Designing a minibinder against a Bacteroidota response regulator receiver protein

A lone lysine stood out at this site on a response regulator receiver protein from Bacteroidota, placing a positive charge beside leucine-rich helices and a glycine-rich loop. All structures and binding effects described here were computed, not measured.

Target sequence: MTKVLYIGRHPEILETVLRLINGKEDWFALGAESDEEAISLFQKHDFDIVLLGCGLSEECENQLTSTFKNLKPEIAVVLHYGGGSGLLTNELLSALT

Starting minibinder, 91 residues: SLTVERTYQFLDKRKGTILTVFLRLTGPRLDKKGNLVGRITVRMTDEQGRVLPEFVGRPFVILRPKNPAKDIRAQMKETATDFAELWLALQ

Predicted complex (target, then binder):
Amino acid sequence: MTKVLYIGRHPEILETVLRLINGKEDWFALGAESDEEAISLFQKHDFDIVLLGCGLSEECENQLTSTFKNLKPEIAVVLHYGGGSGLLTNELLSALT
Amino acid sequence: SLTVERTYQFLDKRKGTILTVFLRLTGPRLDKKGNLVGRITVRMTDEQGRVLPEFVGRPFVILRPKNPAKDIRAQMKETATDFAELWLALQ
């Protein structure tokens, strides 16, 4: 079971990403729209990958990355290409190699 | 080096038109851990033939494939599906 935390500001994209990940065998995803919700979820669950969605500032991406790596040094933090990249599965799989 | 190309079509339900997604996988090979790795290019066109955003030479990975040829086909289809669904959600 690979566990993914998706963080993004766009609700329709968040719902789509969660559906796509949760539709895959042996994958599980939870989503957060705020940094506070994301950190709370990360502390409650043992995630393997954090997927940072589009719509986050570079400063937010850096702060979240630092926070998650401090909590779990081995965590994979992946930037999801914005604008309909469609590379979702490939980005997740690449993070596990 | 080996190149695998596939094309997929998806219905844009909001517009009633066809979205075409072209995929090109270059250099698929097994790494030391038994994972299949390569590079994927994704290009999409609308029904008028207009080229939409393109992603060139991005990572393509299958973790320890059981049947590489079959698994490549399945993951290319999944990649195209994910691309189309995310693109349409942004429209």

The binder's helix lay against target Thr16, Arg19, Leu20 and that lysine, Lys24, while its fifth strand reached target Tyr81, Ser85, Leu87 and Leu93. Each mutant was made from, and compared with, the best design so far, called the working design.

D82A, in the binder's helix, was predicted to be damaging. Asp82 had formed a salt bridge with target Lys24, hydrogen-bonded to Thr89 and rested against Leu20. Alanine cannot make those polar contacts, which may explain why the mutant had no reliable placement.

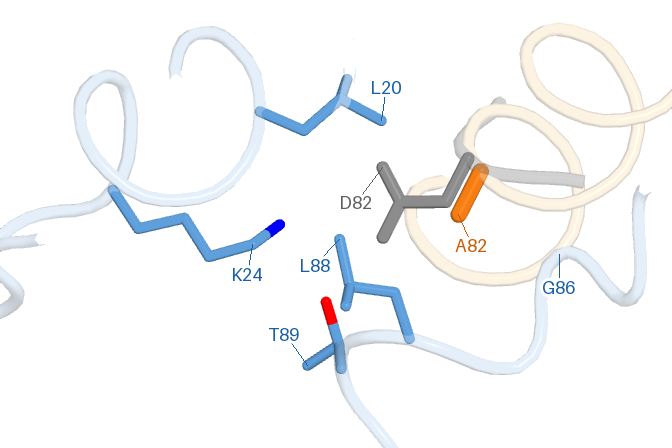
D82A overlaid on the earlier pose, with the old side chain gray, the new one orange, and target residues including Leu20, Lys24 and Thr89 blue. These views use one predicted model apiece and draw its polar contacts as dashes; some don't hold up in repeat predictions, and the text doesn't count them.

With I40M, in the fourth strand, the modelled interaction got weaker. Ile40 had only grazed target Leu87 and Asn90, and the mutant's binding geometry was uncertain. Perhaps the branched isoleucine supported the strand better.

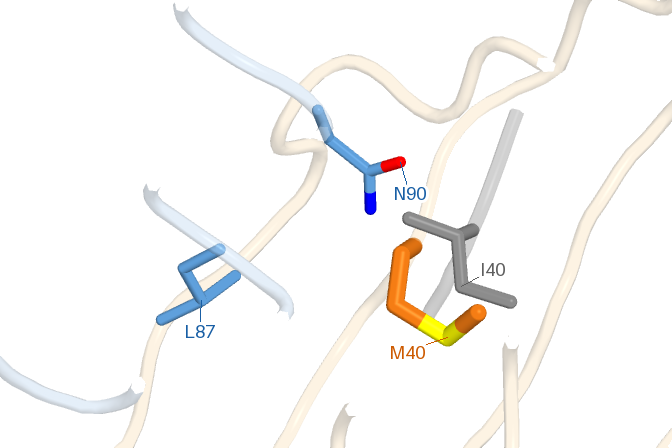
I40M beside target Leu87 and Asn90.

D82E was computed to be favorable and entered the working design. Glu82 kept the contacts with target Leu20, Lys24 and Thr89, and also packed against Thr89 and hydrogen-bonded to its backbone. The extra methylene probably gave the same charge a better reach, although binder Glu78 stopped packing against target Lys24.

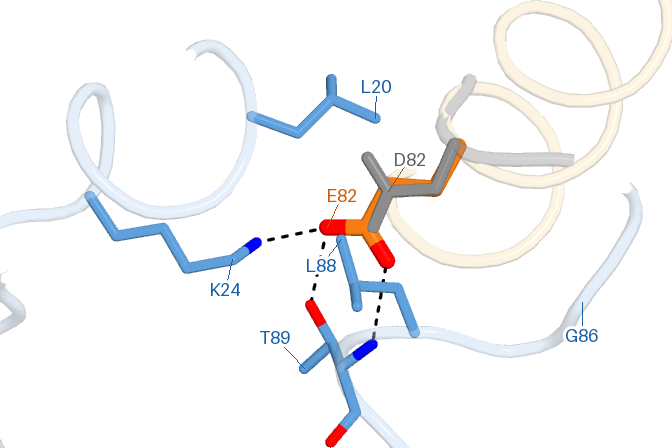
D82E with target Leu20, Lys24 and Thr89.

Combining E78S and E82Y in the helix made the modelled interaction much weaker. Both glutamates had paired with target Lys24 and touched Thr89, and no dependable complex emerged without them. Losing both negative charges was a plausible cause, as was the bulk of tyrosine.

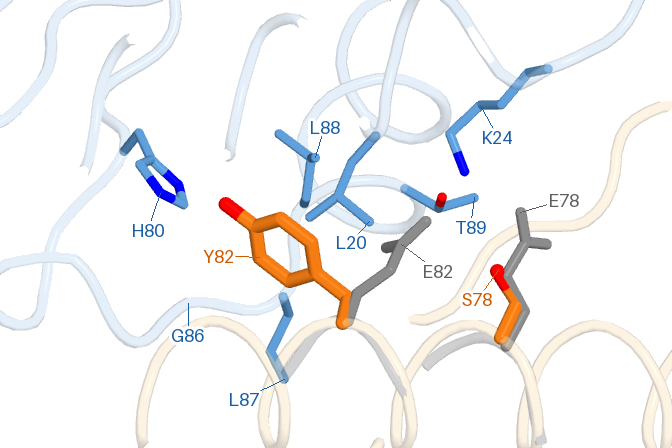
E78S and E82Y overlaid on the earlier pose, near target Leu20, Lys24 and Thr89.

V42I and R58V, in the fourth and fifth strands, were computed to be unfavorable. Both positions still touched target Leu87, but Val58 lost the arginine's contact with target Tyr81. Valine may have been too short, though neither mutation was tested alone.

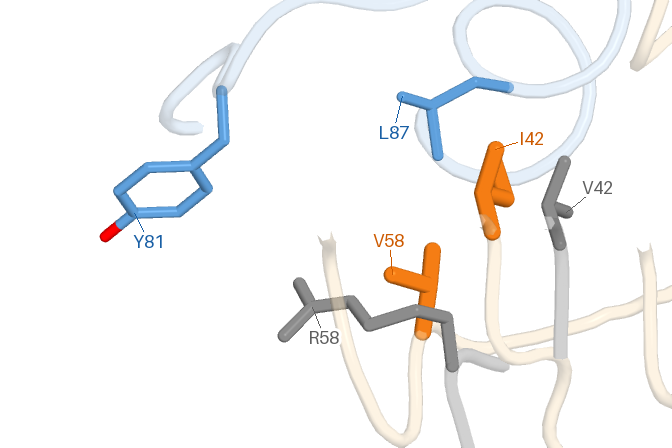
V42I and R58V with target Tyr81 and Leu87.

P59Y, in the fifth strand, was predicted to be severely damaging. Pro59 had made only glancing contact with target Asn90 and Ser94, and the mutant could not be placed reliably. Such light contacts did not explain the loss, but a large, rigid ring may have fitted poorly.

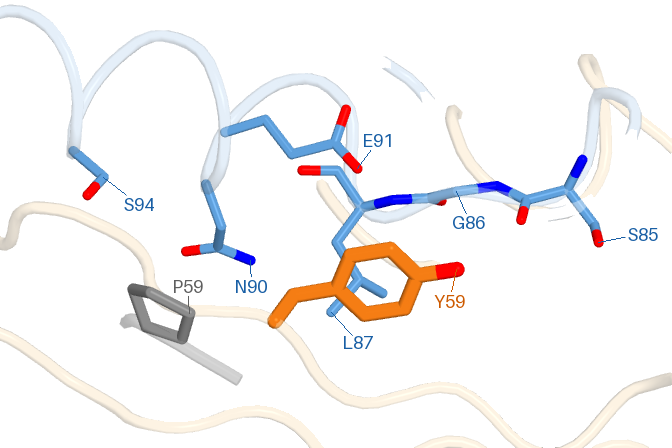
P59Y superimposed on the earlier pose, near target Leu87, Asn90 and Ser94.

The modelled interaction got much weaker with F55E, on the same strand. Phe55 had lain against target Tyr81 and Ser85, whereas the mutant had no well-defined bound position. In this background, exchanging ring packing for a carboxylate apparently carried a high cost.

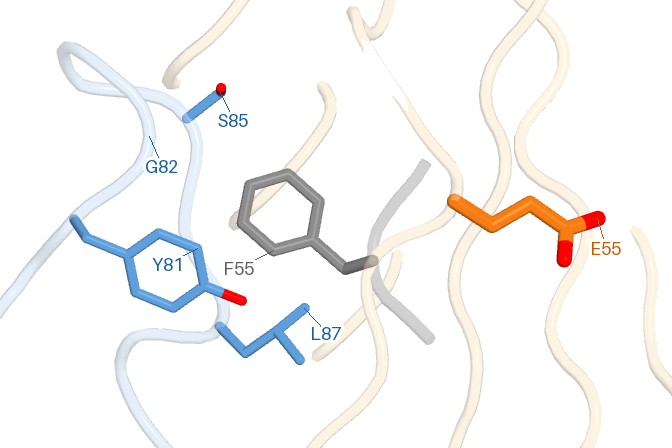
F55E overlaid on the earlier pose, beside target Tyr81, Ser85 and Leu87.

P59N with E82D was computed to be highly unfavorable. The pair replaced the proline near target Asn90 and shortened the acid facing target Lys24 and Thr89, leaving the complex uncertain. Aspartate had already compared poorly with glutamate here, so it probably contributed.

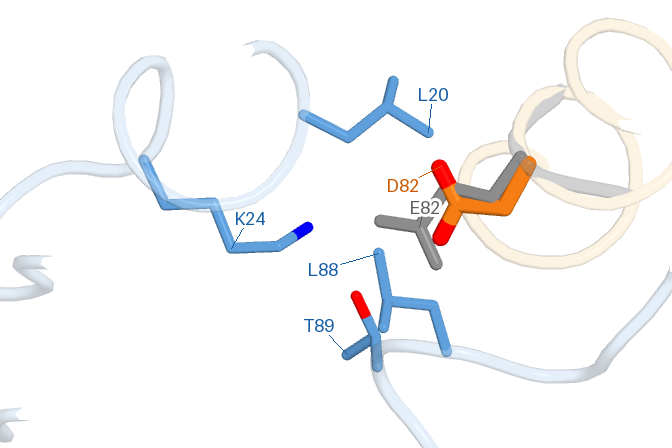
E82D superimposed on the earlier pose, with target Leu20, Lys24 and Thr89.

R58F in the fifth strand and E85G in the helix were predicted to be very damaging. Arg58 had touched target Tyr81 and Leu87, and Glu85 had paired with target Arg19. No trustworthy arrangement emerged. Glycine cannot form that salt bridge and tends to loosen helices, but its share of the loss was unknown.

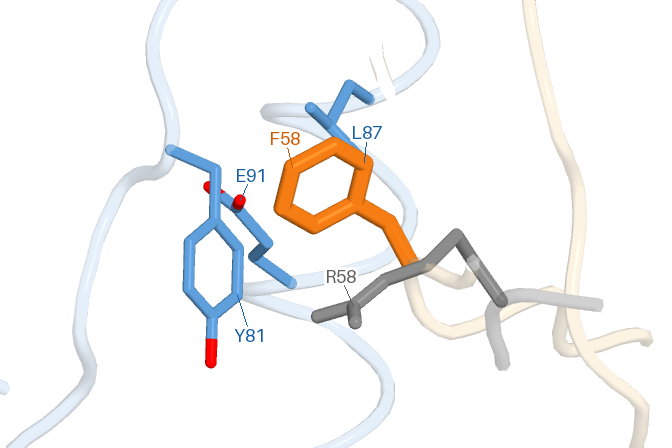
R58F near target Tyr81, Leu87 and Glu91.

L63Y in a loop, together with L86T in the helix, left the modelled interaction far weaker. Leu63 had packed against target Leu93, and Leu86 against target Thr16 and Leu20. The new contacts could not be assigned, but disturbing leucine packing in both places was a likely cost.

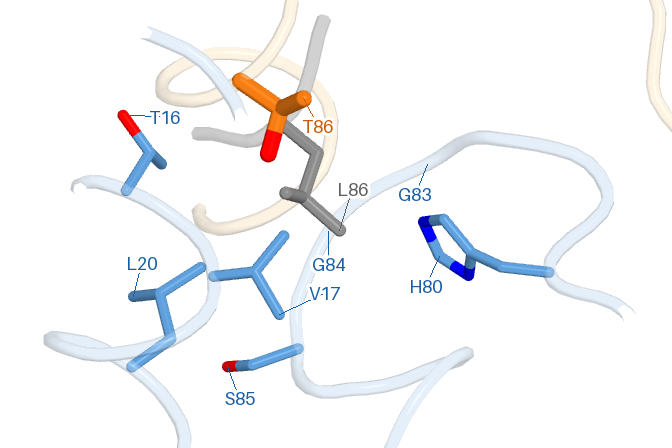
L86T with target Thr16, Val17 and Leu20.

N35I, in the fourth strand, and L63K were computed to be strongly unfavorable. Asn35 had merely brushed target Thr97, and the mutant lacked a credible pose. Putting a charge where Leu63 had met the hydrophobic target Leu93 seemed the likelier problem.

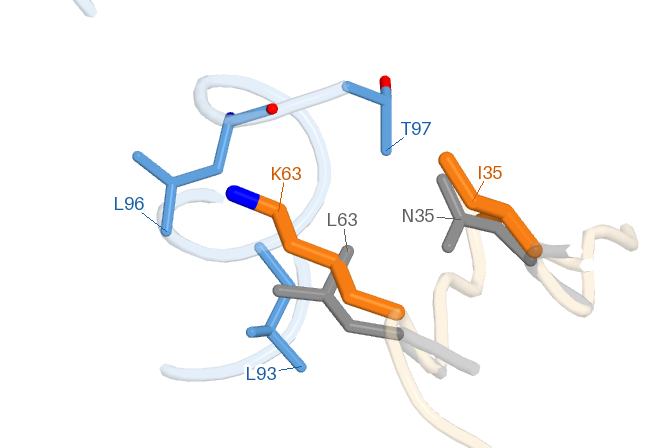
N35I and L63K overlaid on the earlier pose, near target Leu93, Leu96 and Thr97.

N35H with P53D, in the fifth strand, made the modelled interaction much stronger, and both were kept. His35 brushed target Thr97 as asparagine had, while Asp53 just reached target Gly84, where proline had had no stable contact. Elsewhere, binder Phe55 gained packing with target Leu87, binder Arg58 a salt bridge with target Glu91, and binder Phe83 a backbone hydrogen bond with target Gly86. The benefit therefore looked indirect, perhaps a resettling of the binder, and could not be assigned to either mutation.

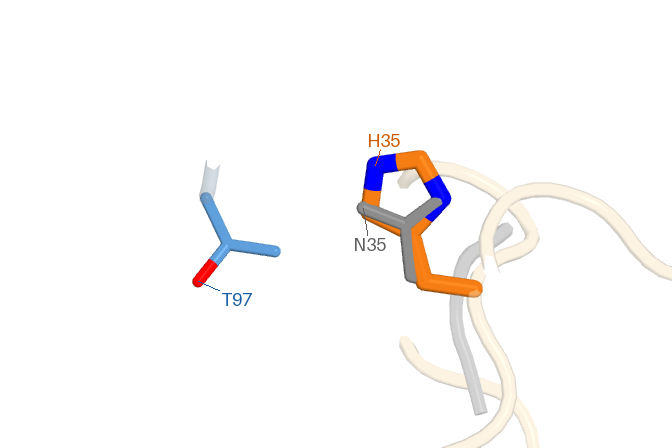
N35H beside target Thr97.

P59R with the helix mutation A89L was predicted to be tolerated, with no clear gain, and was not kept. Arg59 replaced proline's faint contacts with hydrogen bonds to target Asn90, Ser94 and Thr97. Leu89 extended alanine's contact with target Thr16 to Glu12 and Ile13. However, binder Gln75 and Thr79 lost their hydrogen bonds to target Asn90, possibly cancelling the gains.

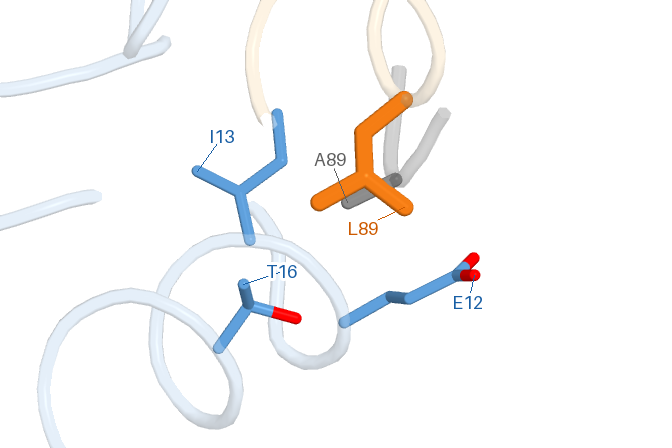
A89L with target Glu12, Ile13 and Thr16.

F55N and L90S, the latter at the helix's end, were predicted to be advantageous and joined the working design. Asn55 retained the packing against target Leu87 and exchanged packing against Ser85 for a hydrogen bond to its backbone. Ser90 touched target Ile13 as leucine had. Binder Asp53 gained a hydrogen bond to target Ser85, while the recent bonds to target Glu91 and Gly86 disappeared. Small polar groups plausibly suited the exposed backbone of this glycine-rich loop.

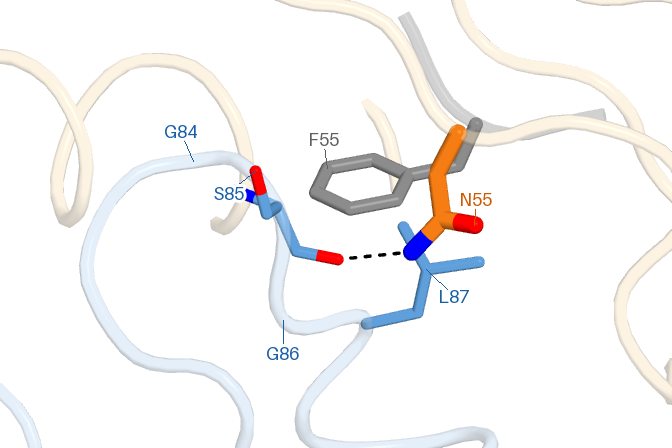
F55N against target Gly84, Ser85, Gly86 and Leu87.

D53N with E78N left the modelled interaction about the same and was set aside. Asn53 traded aspartate's hydrogen bonds with target Ser85 for bonding to the Gly84 backbone. Asn78 gave up the salt bridge with target Lys24 but hydrogen-bonded to Thr89. Binder Arg58 also regained target Glu91, so the exchanges may have balanced.

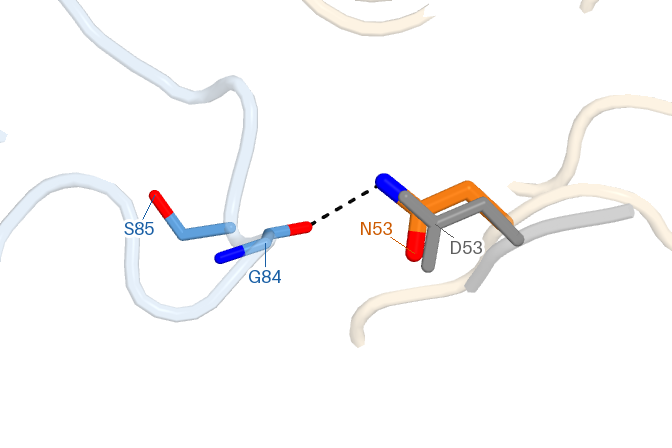
D53N beside target Gly84 and Ser85.

D53H and L63Y were computed to be unfavorable. His53 bonded to the backbone of target Gly84 instead of Ser85. Tyr63 stayed against target Leu93 and bonded to its backbone, but swapped Leu96 for Thr97. Since a similar shift at binder position 53 had just been tolerated, suspicion fell more on losing Leu63.

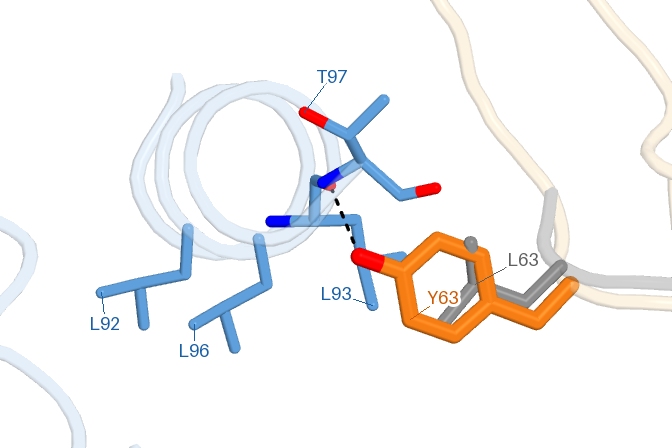
L63Y among target Leu92, Leu93, Leu96 and Thr97.

E54R, in the fifth strand, with E85Q was computed to be neutral, so the working design stood. Neither residue at binder position 54 engaged the target steadily. Gln85 replaced the salt bridge to target Arg19 with a hydrogen bond, suggesting that an uncharged partner could suffice.

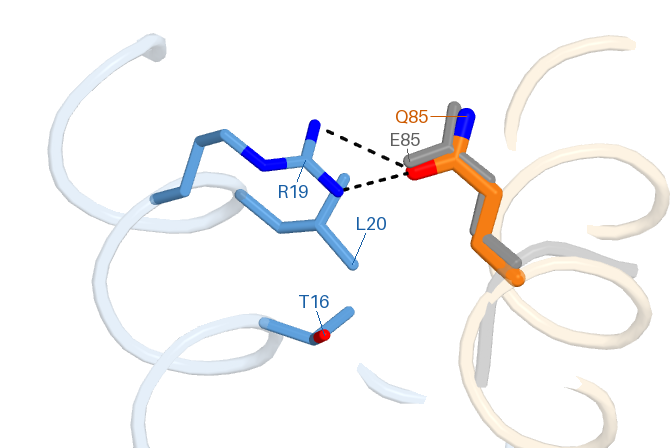
E85Q with target Thr16, Arg19 and Leu20.

N55E and the helix mutation T79N were predicted to be tolerated, but offered no advantage and were dropped. Glu55 lost the bond to target Ser85 and only skimmed Tyr81, Gly82 and Leu87. Asn79 preserved threonine's bond to target Asn90 and added packing against Leu87, perhaps compensating. The contrast with F55E suggested that glutamate's cost depended on the surrounding sequence.

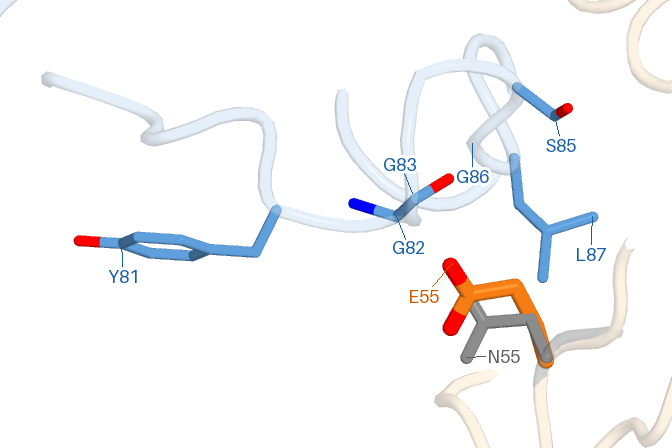
N55E near target Tyr81, Gly82, Ser85 and Leu87.

With W87T and S90Y, both in the helix, the modelled interaction got weaker. Trp87 had grazed target Gly84, and Thr87 grazed Ser85 instead. Tyr90 kept target Ile13 and added Cys54, Gly84 and Ser85, but binder Ala89 lost target Ile13 and Thr16. The tyrosine may have displaced the helix, or the tryptophan may have supported the fold.

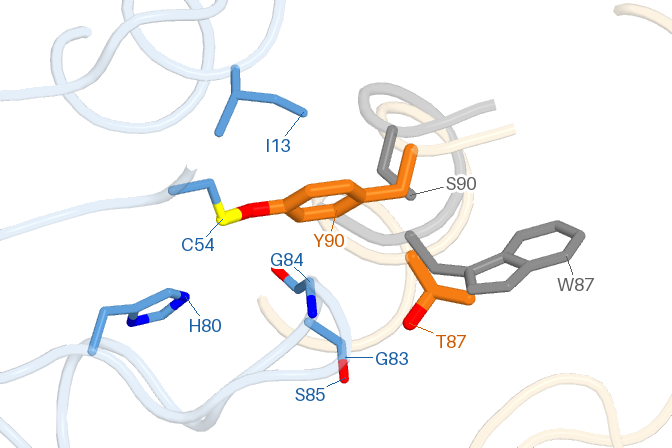
W87T and S90Y with target Ile13, Cys54, Gly84 and Ser85.

The best design overall carried N35H, P53D, F55N, D82E and L90S. Its complex was predicted confidently, with a modelled interaction much stronger than at the start.

Final sequence: SLTVERTYQFLDKRKGTILTVFLRLTGPRLDKKGHLVGRITVRMTDEQGRVLDENVGRPFVILRPKNPAKDIRAQMKETATEFAELWLASQ

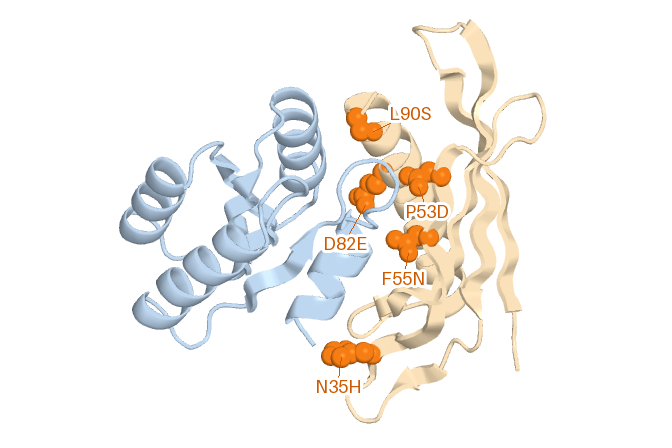
The final complex, with the target pale blue, the binder pale orange and side chains that differ from the start as orange spheres.

The predictions favored glutamate at binder position 82, long enough to engage both target Lys24 and the Thr89 backbone. Around it, polar binder residues 75 and 79 met target Asn90, Glu85 or Gln85 met target Arg19, and Leu86 covered target Thr16 and Leu20. Along the strands and loop, they favored small hydrogen-bonding side chains at binder positions 53 and 55 facing target Gly84 and Ser85, Val42 and Arg58 against target Leu87, and Leu63 against target Leu93 and Leu96. Many of these preferences rested on paired mutations or on contacts alone.

The predictions disfavored removing or shortening the acid at binder position 82, methionine at 40 and tyrosine at 59, as well as pairs containing tyrosine or lysine at 63, glycine at 85 or tyrosine at 90. Larger side chains that added contacts while the helix lost existing ones generally brought no predicted gain.